Researcher: The target is a 4Fe-4S dicluster domain-containing protein from an Anaerolineae bacterium: MPLKFKNKLCTGCHLCELICSVSHFDEFAPTRARVRVSNHPLEGKSEVMACFSCPDAPCIAACPQNSISRAGPRQPLFIDPEKCDGCGGDPACVPACPYGAMYFDTVTQYALACDLCGGDPQCVKYCHPGAISFDNGKPPSAEAASPATDSPAKESER

The starting minibinder is: QDEAINEIFSRAIRNAESEEDRNMLEEQREIEKKRYKAMYERDYIGILEAYRELYNLLKLYPRGKVAEYAYKLYEGDFKELLQQ

Co-folded model of the target and the binder:
């Protein structure tokens, strides 16, 4: 079950980025986080995003080393460090993500994406406004019973 | 809230590679508590004050791994809030 984002609740505090880097690398290294916050204070808006294992997963198809996989739709991506060669510092998977949720870590030379912290997402625990949430249940069976996935803005139309 | 910020920073401080990085993180931790509270309360003046404190802190620690990460994390925020 992937993360869900309610950007209207995001205050832009950056704590999710901090805990993500501390949880994965034990250091203050928020640019190595697998979640990112963008603040637009003149508009009073903030946005948070991390990989949510989108239906198409174009990053998987883009990887020339076939280092990216997942157990199924909406299951977290696995990036195999034994296969990922970093594409010479220009990873094909990063631009392939239409959501900007695939990252490249120049320290390890691996691609990074949210892995749900092995089923215990730390960013959720520290997001007190509730802008990031996680449901341990199955992804909404909406894909199976989805009446059209609603609208083009995903929800605006319907 | 303060407890969550203390926990995050305690882990980062424990692994800081230099005394400079540790000292910056300790000061940053206290500013982050102010920033978090101001953002949660929608206190615009408090938000600007906290970002100004962060900016000045980074000028005091111009090198070090932590300072580079902090600049990247906040650079968009600084550009919009402090460019006036």
């Amino acid at each position: 079950m992937p993360l869900k984002f309610k950007n209207k609740l995001c205050t832009g505090c950056h704590l999710c980025e901090l805990i993500c880097s501390v949880s994965h690398f034990d250091e203050f290294a928020p640019t190595r986080a697998r979640v990112r916050v963008s603040n637009h204070p003149l508009e009073g808006k903030s946005e948070v995003m991390a990989c949510f294992s989108c239906p198409d997963a174009p990053c998987i198809a883009a990887c020339p080393q076939n280092s990216i996989s997942r157990a199924g739709p909406r299951q977290p991506l696995f990036i195999d460090p034994e296969k990922c060669d970093g594409c010479g510092g220009d990873p094909a998977c990063v631009p392939a993500c239409p959501y900007g949720a695939m990252y490249f870590d120049t320290v390890t030379q691996y691609a990074l994406a949210c892995d749900l912290c092995g089923g215990d997402p730390q960013c959720v625990k520290y997001c007190h406004p509730g802008a990031i949430s996680f449901d341990n249940g199955k992804p909404p069976s909406a894909e199976a019973a989805s009446p059209a996935t609603d609208s083009p803005a995903k929800e605006s139309e319907r | 809230q303060d407890e969550a910020i203390n926990e995050i920073f305690s882990r980062a401080i424990r692994n800081a590679e230099s005394e400079e990085d540790r000292n910056m993180l300790e000061e940053q931790r206290e500013i982050e508590k102010k920033r978090y509270k101001a953002m949660y309360e929608r206190d615009y003046i408090g938000i600007l004050e906290a970002y100004r404190e962060l900016y000045n802190l980074l000028k005091l620690y111009p090198r070090g791994k932590v300072a580079e990460y902090a600049y990247k994390l906040y650079e968009g925020d600084f550009k919009e809030l402090l460019q006036q």

Modeller: Every structure and outcome here is computed rather than measured, with effects judged by comparing predicted interfaces.

Researcher: Is the binder replacement R35D likely to hurt the interaction?

Modeller: Yes, it likely hurts badly. R35, in helix 2, lies against target C13 and hydrogen-bonds to its backbone. With aspartate, the binder cannot be placed reliably, perhaps because this short, acidic side chain cannot donate that bond.

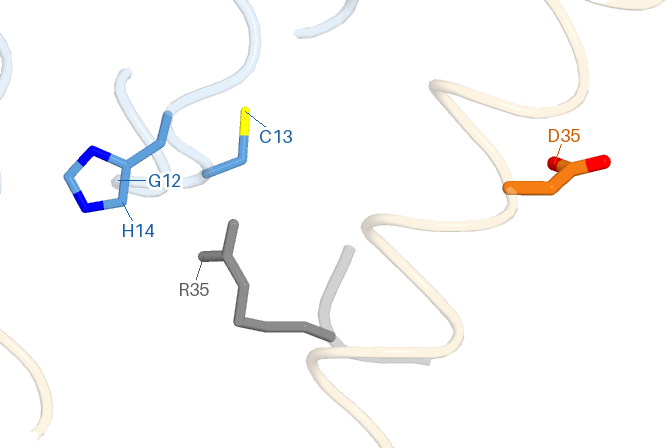
R35D overlaid on the earlier pose, with the old side chain gray, the new one orange and target G12, C13 and H14 blue. Dashes in these pictures mark polar contacts in a single prediction; a bond that most other predictions lack is treated as absent in the text.

Researcher: Which way does A12D shift affinity?

Modeller: Sharply downward, by prediction. A12, in helix 1, touches target F28, and the variant has no dependable binding arrangement. Burying a charge beside that aromatic ring is probably costly.

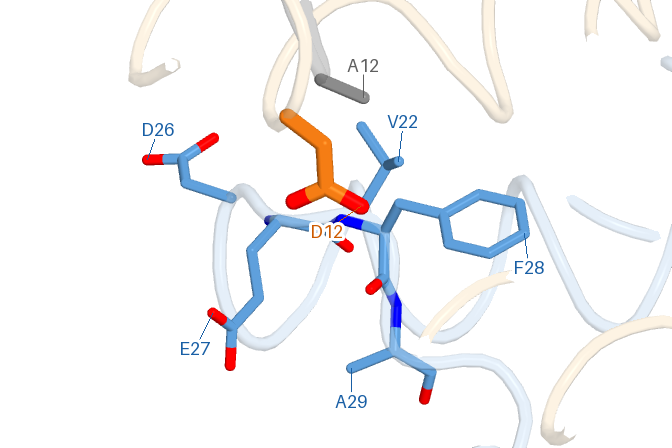
A12D overlaid on the earlier pose, near target D26, E27 and F28.

Researcher: Would A4M help or hurt?

Modeller: It should help, and this variant becomes the incumbent. In helix 1, A4 touches only target Y126, whereas methionine also reaches target H128. The longer nonpolar chain plausibly covers more of this surface.

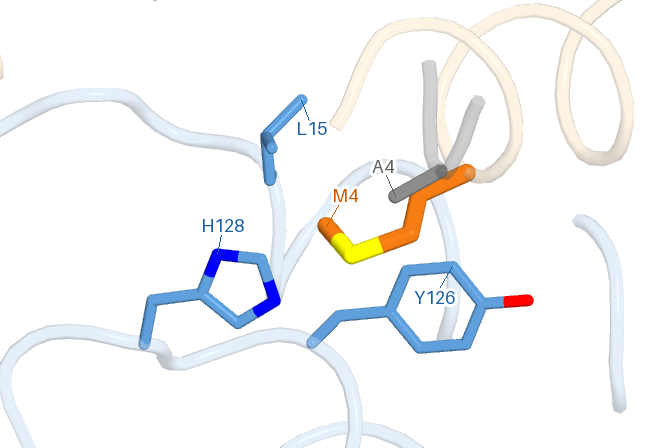
A4M beside target L15, Y126 and H128.

Researcher: Does Q28E retain, exceed or fall short of the incumbent's binding?

Modeller: It is predicted to fall far short. Binder Q28, in helix 2, rests against target F28, and with glutamate the docking becomes uncertain. The two side chains are similar in size, which points to charge as the problem.

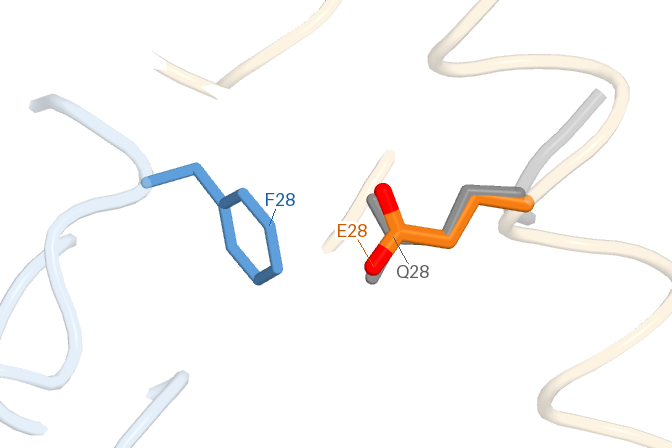
Q28E beside target F28.

Researcher: What does M39S do to target engagement?

Modeller: Much weaker engagement is expected. M39, in helix 2, covers target G12 and C13, while the smaller serine keeps only C13. Some contacts appear elsewhere, but others vanish, including binder N15's hydrogen bond to target D26, so the cost may extend beyond this site.

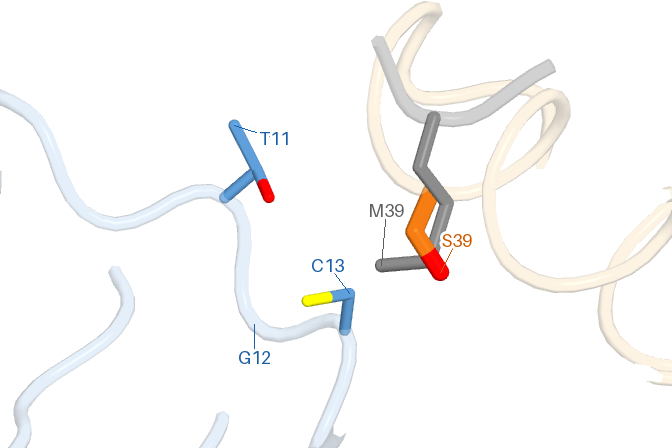
M39S beside target T11, G12 and C13.

Researcher: Is N15K favourable or unfavourable for binding?

Modeller: Strongly unfavourable, as modelled. N15, in helix 1, hydrogen-bonds to the backbone of target D26. Lysine forms a salt bridge with D26 instead, and other contacts shift. The charge pair apparently cannot make up for the backbone bond.

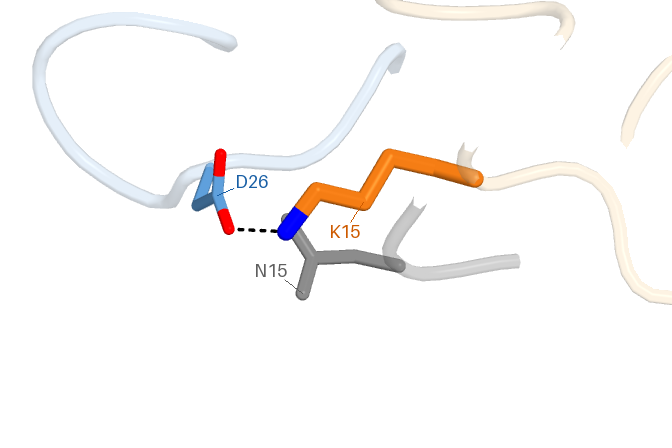
N15K beside target D26.

Researcher: Is M4R likely to hurt the interaction?

Modeller: Yes, a large loss is predicted. Methionine lies against target Y126 and H128, whereas arginine yields no trustworthy complex. Length alone seems insufficient here, and nonpolar character probably matters.

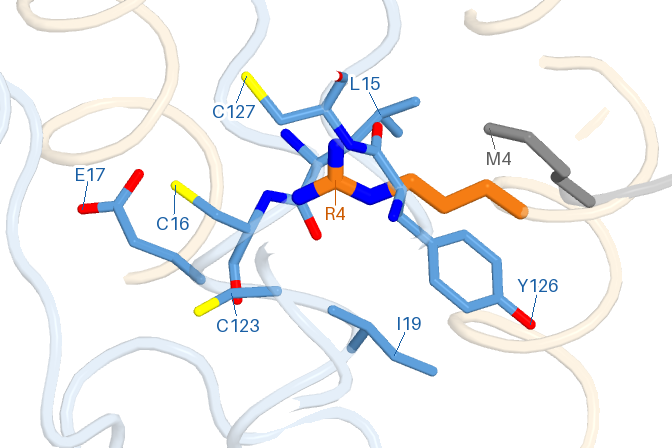
M4R overlaid on the earlier pose, near target L15, I19 and Y126.

Researcher: In which direction does E80S move affinity?

Modeller: Neither; predicted affinity is about the same, so the incumbent stays. E80, in helix 4, rests on target P41, while serine only grazes target N39, H40 and P41. Contacts come and go elsewhere, and the original one looks dispensable.

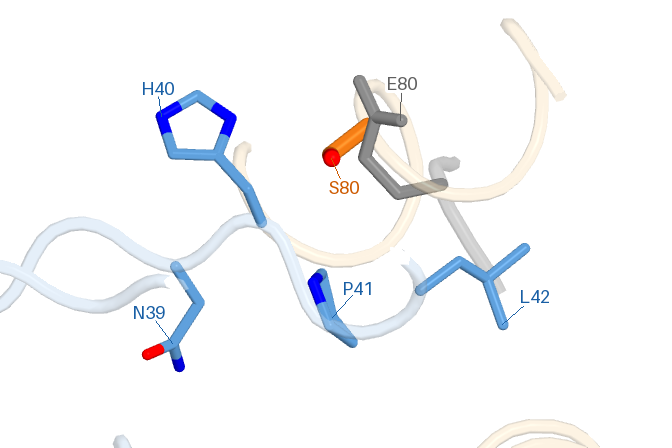
E80S beside target N39, H40, P41 and L42.

Researcher: Would L73H help or hurt?

Modeller: It is expected to hurt greatly. L73, in helix 4, nestles against target H14, E17 and P30. Histidine keeps all three and adds hydrogen bonds to H14 and E17, though binder K72 loses target T31. These contacts hardly explain the drop; burying a polar ring may cost more than the bonds repay.

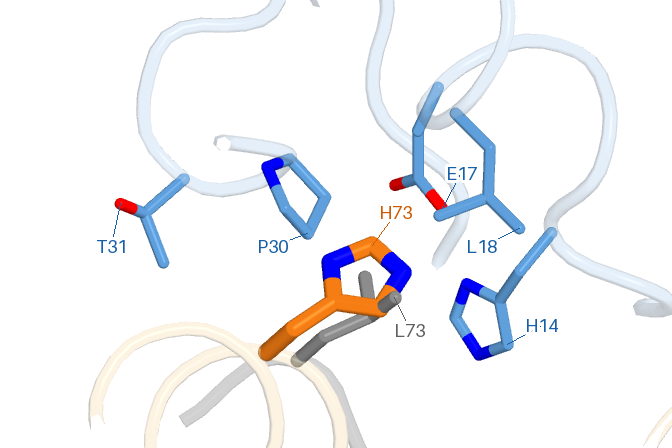
L73H beside target H14, E17, P30 and T31.

Researcher: Does R35F match, exceed or fall short of the incumbent?

Modeller: It falls far short in the prediction, with no reliable placement. Phenylalanine offers bulk but, like aspartate, cannot donate arginine's hydrogen bond to target C13, which suggests that bond matters.

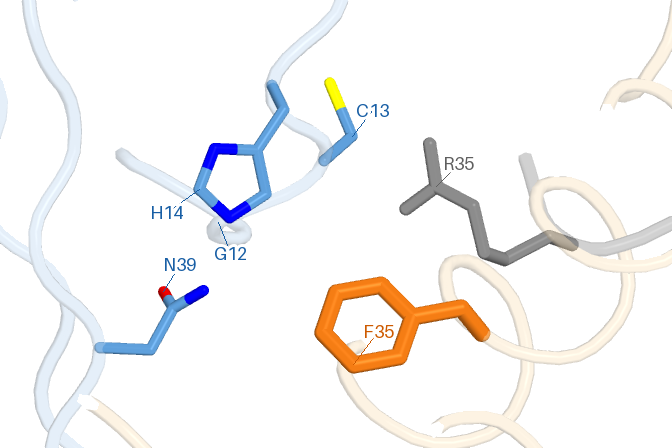
R35F beside target G12, C13 and H14.

Researcher: What is the consequence of L25I for engagement?

Modeller: Predicted engagement is far weaker. L25, in helix 2, touches target F28, and isoleucine leaves the complex uncertain. Both are equally large and nonpolar, so branching nearer the backbone may disturb the fit or the helix.

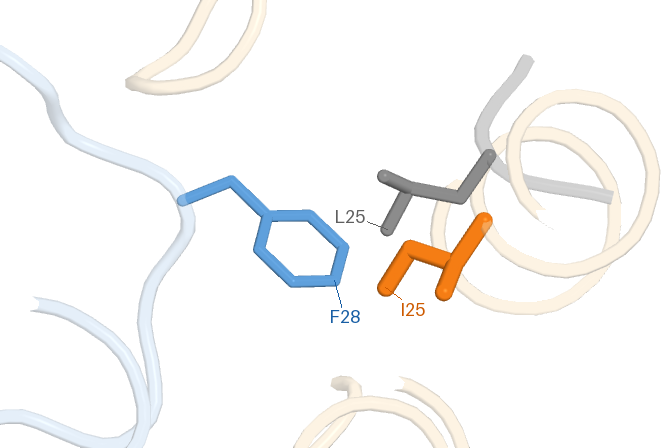
L25I beside target F28.

Researcher: Is L73E favourable or unfavourable?

Modeller: It is computed to be very unfavourable. Leucine's fit against target H14, E17 and P30 gives way to unreliable docking. Glutamate may repel E17, and together with histidine it suggests this site prefers a nonpolar side chain.

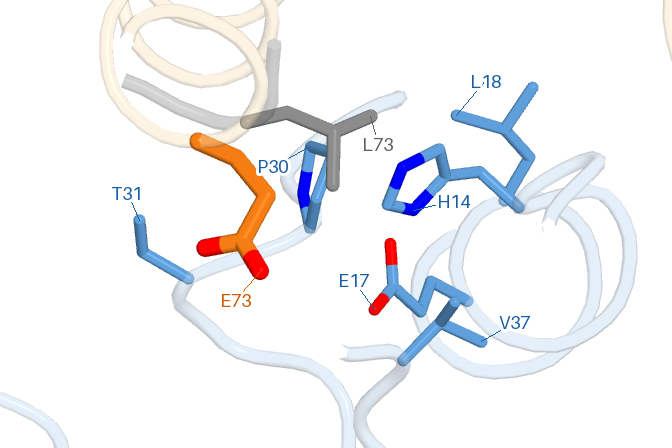
L73E beside target H14, E17 and P30.

Researcher: Is N15H likely to harm the interaction?

Modeller: Yes, the modelled harm is large. Histidine still touches target D26 but loses the hydrogen bond to its backbone. Lysine loses it too, so asparagine's reach and geometry seem particularly well suited.

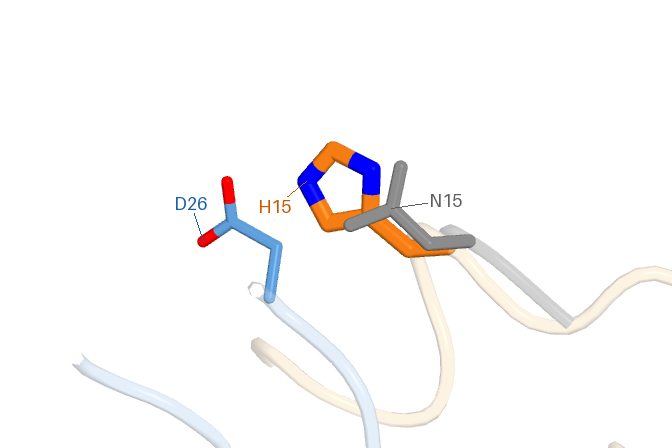
N15H beside target D26.

Researcher: Does A12Q shift affinity up or down?

Modeller: Down; predicted affinity drops steeply. Glutamine keeps alanine's contact with target F28 and hydrogen-bonds to the backbone of target D26. However, binder N15 loses its own bond there, and binder I8 and R11 lose packing against target L18 and V22, respectively. Like aspartate, glutamine may be too large or polar for this spot.

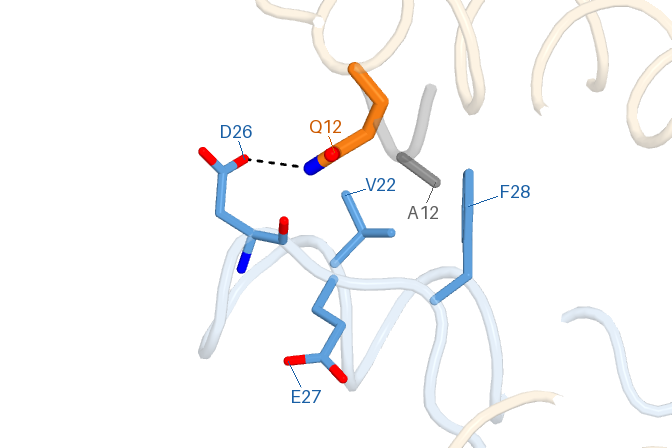
A12Q beside target V22, D26 and F28.

Researcher: Would R11E help or hurt?

Modeller: It should hurt severely. R11, in helix 1, forms a salt bridge with target D26, leans on target V22 and hydrogen-bonds to V22's backbone. Glutamate gives no convincing complex, plausibly because it forfeits both polar interactions and repels D26.

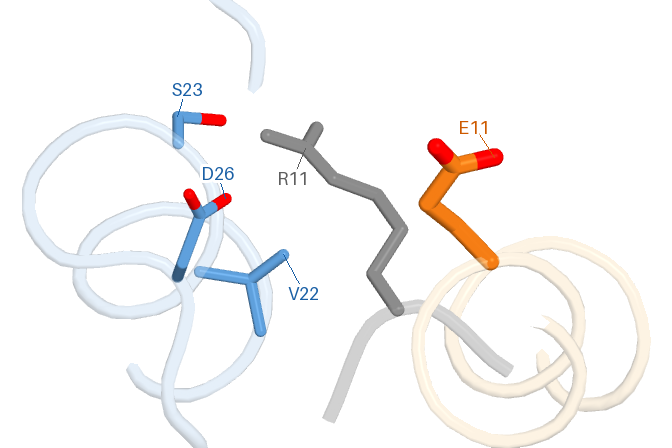
R11E beside target V22, S23 and D26.

Researcher: Does Q28M retain, exceed or fall short of the incumbent's binding?

Modeller: It is predicted to exceed it, and this variant becomes the incumbent. Methionine touches target F28 as glutamine does, while binder L73 loses contact with target E17. The contacts alone don't explain the gain, but a nonpolar chain probably suits the ring better than glutamine or glutamate.

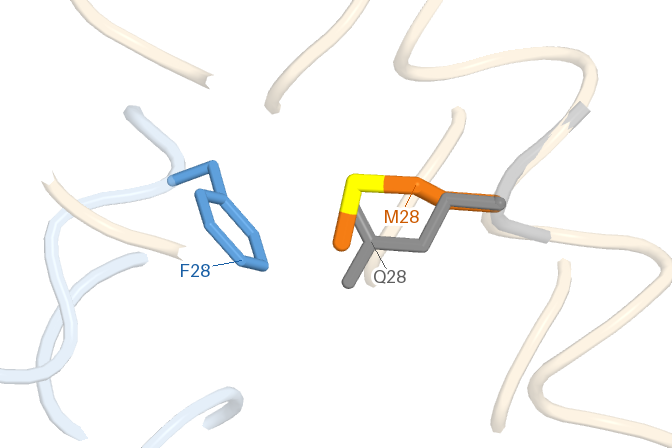
Q28M beside target F28.

Researcher: How does Y40F affect engagement?

Modeller: Essentially no change is expected, and the incumbent stays. Y40, in helix 2, sits against target H128, which phenylalanine only brushes. The hydroxyl appears to contribute little.

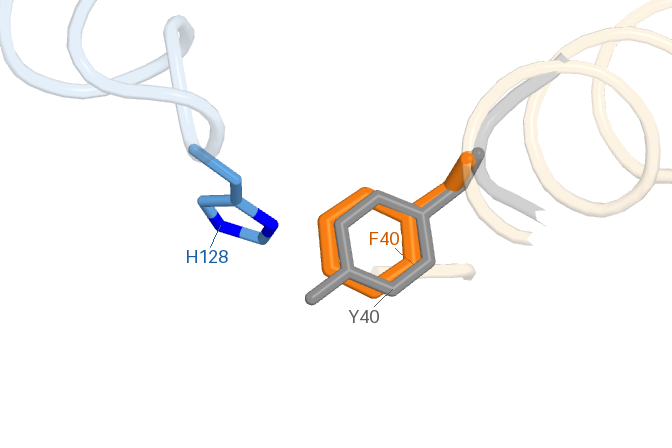
Y40F beside target H128.

Researcher: Which design is best overall?

Modeller: The one carrying A4M+Q28M, which is predicted to bind far better than the start and has a confidently modelled interface: QDEMINEIFSRAIRNAESEEDRNMLEEMREIEKKRYKAMYERDYIGILEAYRELYNLLKLYPRGKVAEYAYKLYEGDFKELLQQ

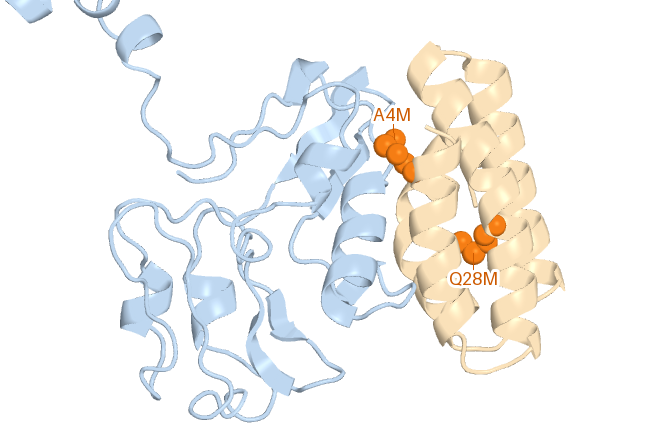
The final complex, with the target pale blue, the binder pale orange and the A4M+Q28M side chains as orange spheres.

Researcher: What does this target want from a binder?

Modeller: The predictions favour a nonpolar surround for target F28, with small alanine at binder position 12, leucine at 25 and methionine at 28. Binder F9, V66, Y69 and A70 also touch that ring, though no variant tests them. Elsewhere, they favour methionine at 4 against target Y126, methionine at 39 over target G12 and C13, and leucine at 73 against target H14 and P30.

They also favour keeping hydrogen bonds to the target's backbone, from binder R35 to C13, N15 to D26 and R11 to V22, along with R11's salt bridge to target D26. Binder positions 40 and 80 look more tolerant, each on the evidence of a single replacement.

They argue against charged replacements at the nonpolar sites, an acid facing target D26, larger polar residues at 12 and serine at 39. Even isoleucine for leucine at 25 fares poorly, and a new hydrogen bond or salt bridge need not improve predicted binding when it displaces an existing bond or a nonpolar side chain.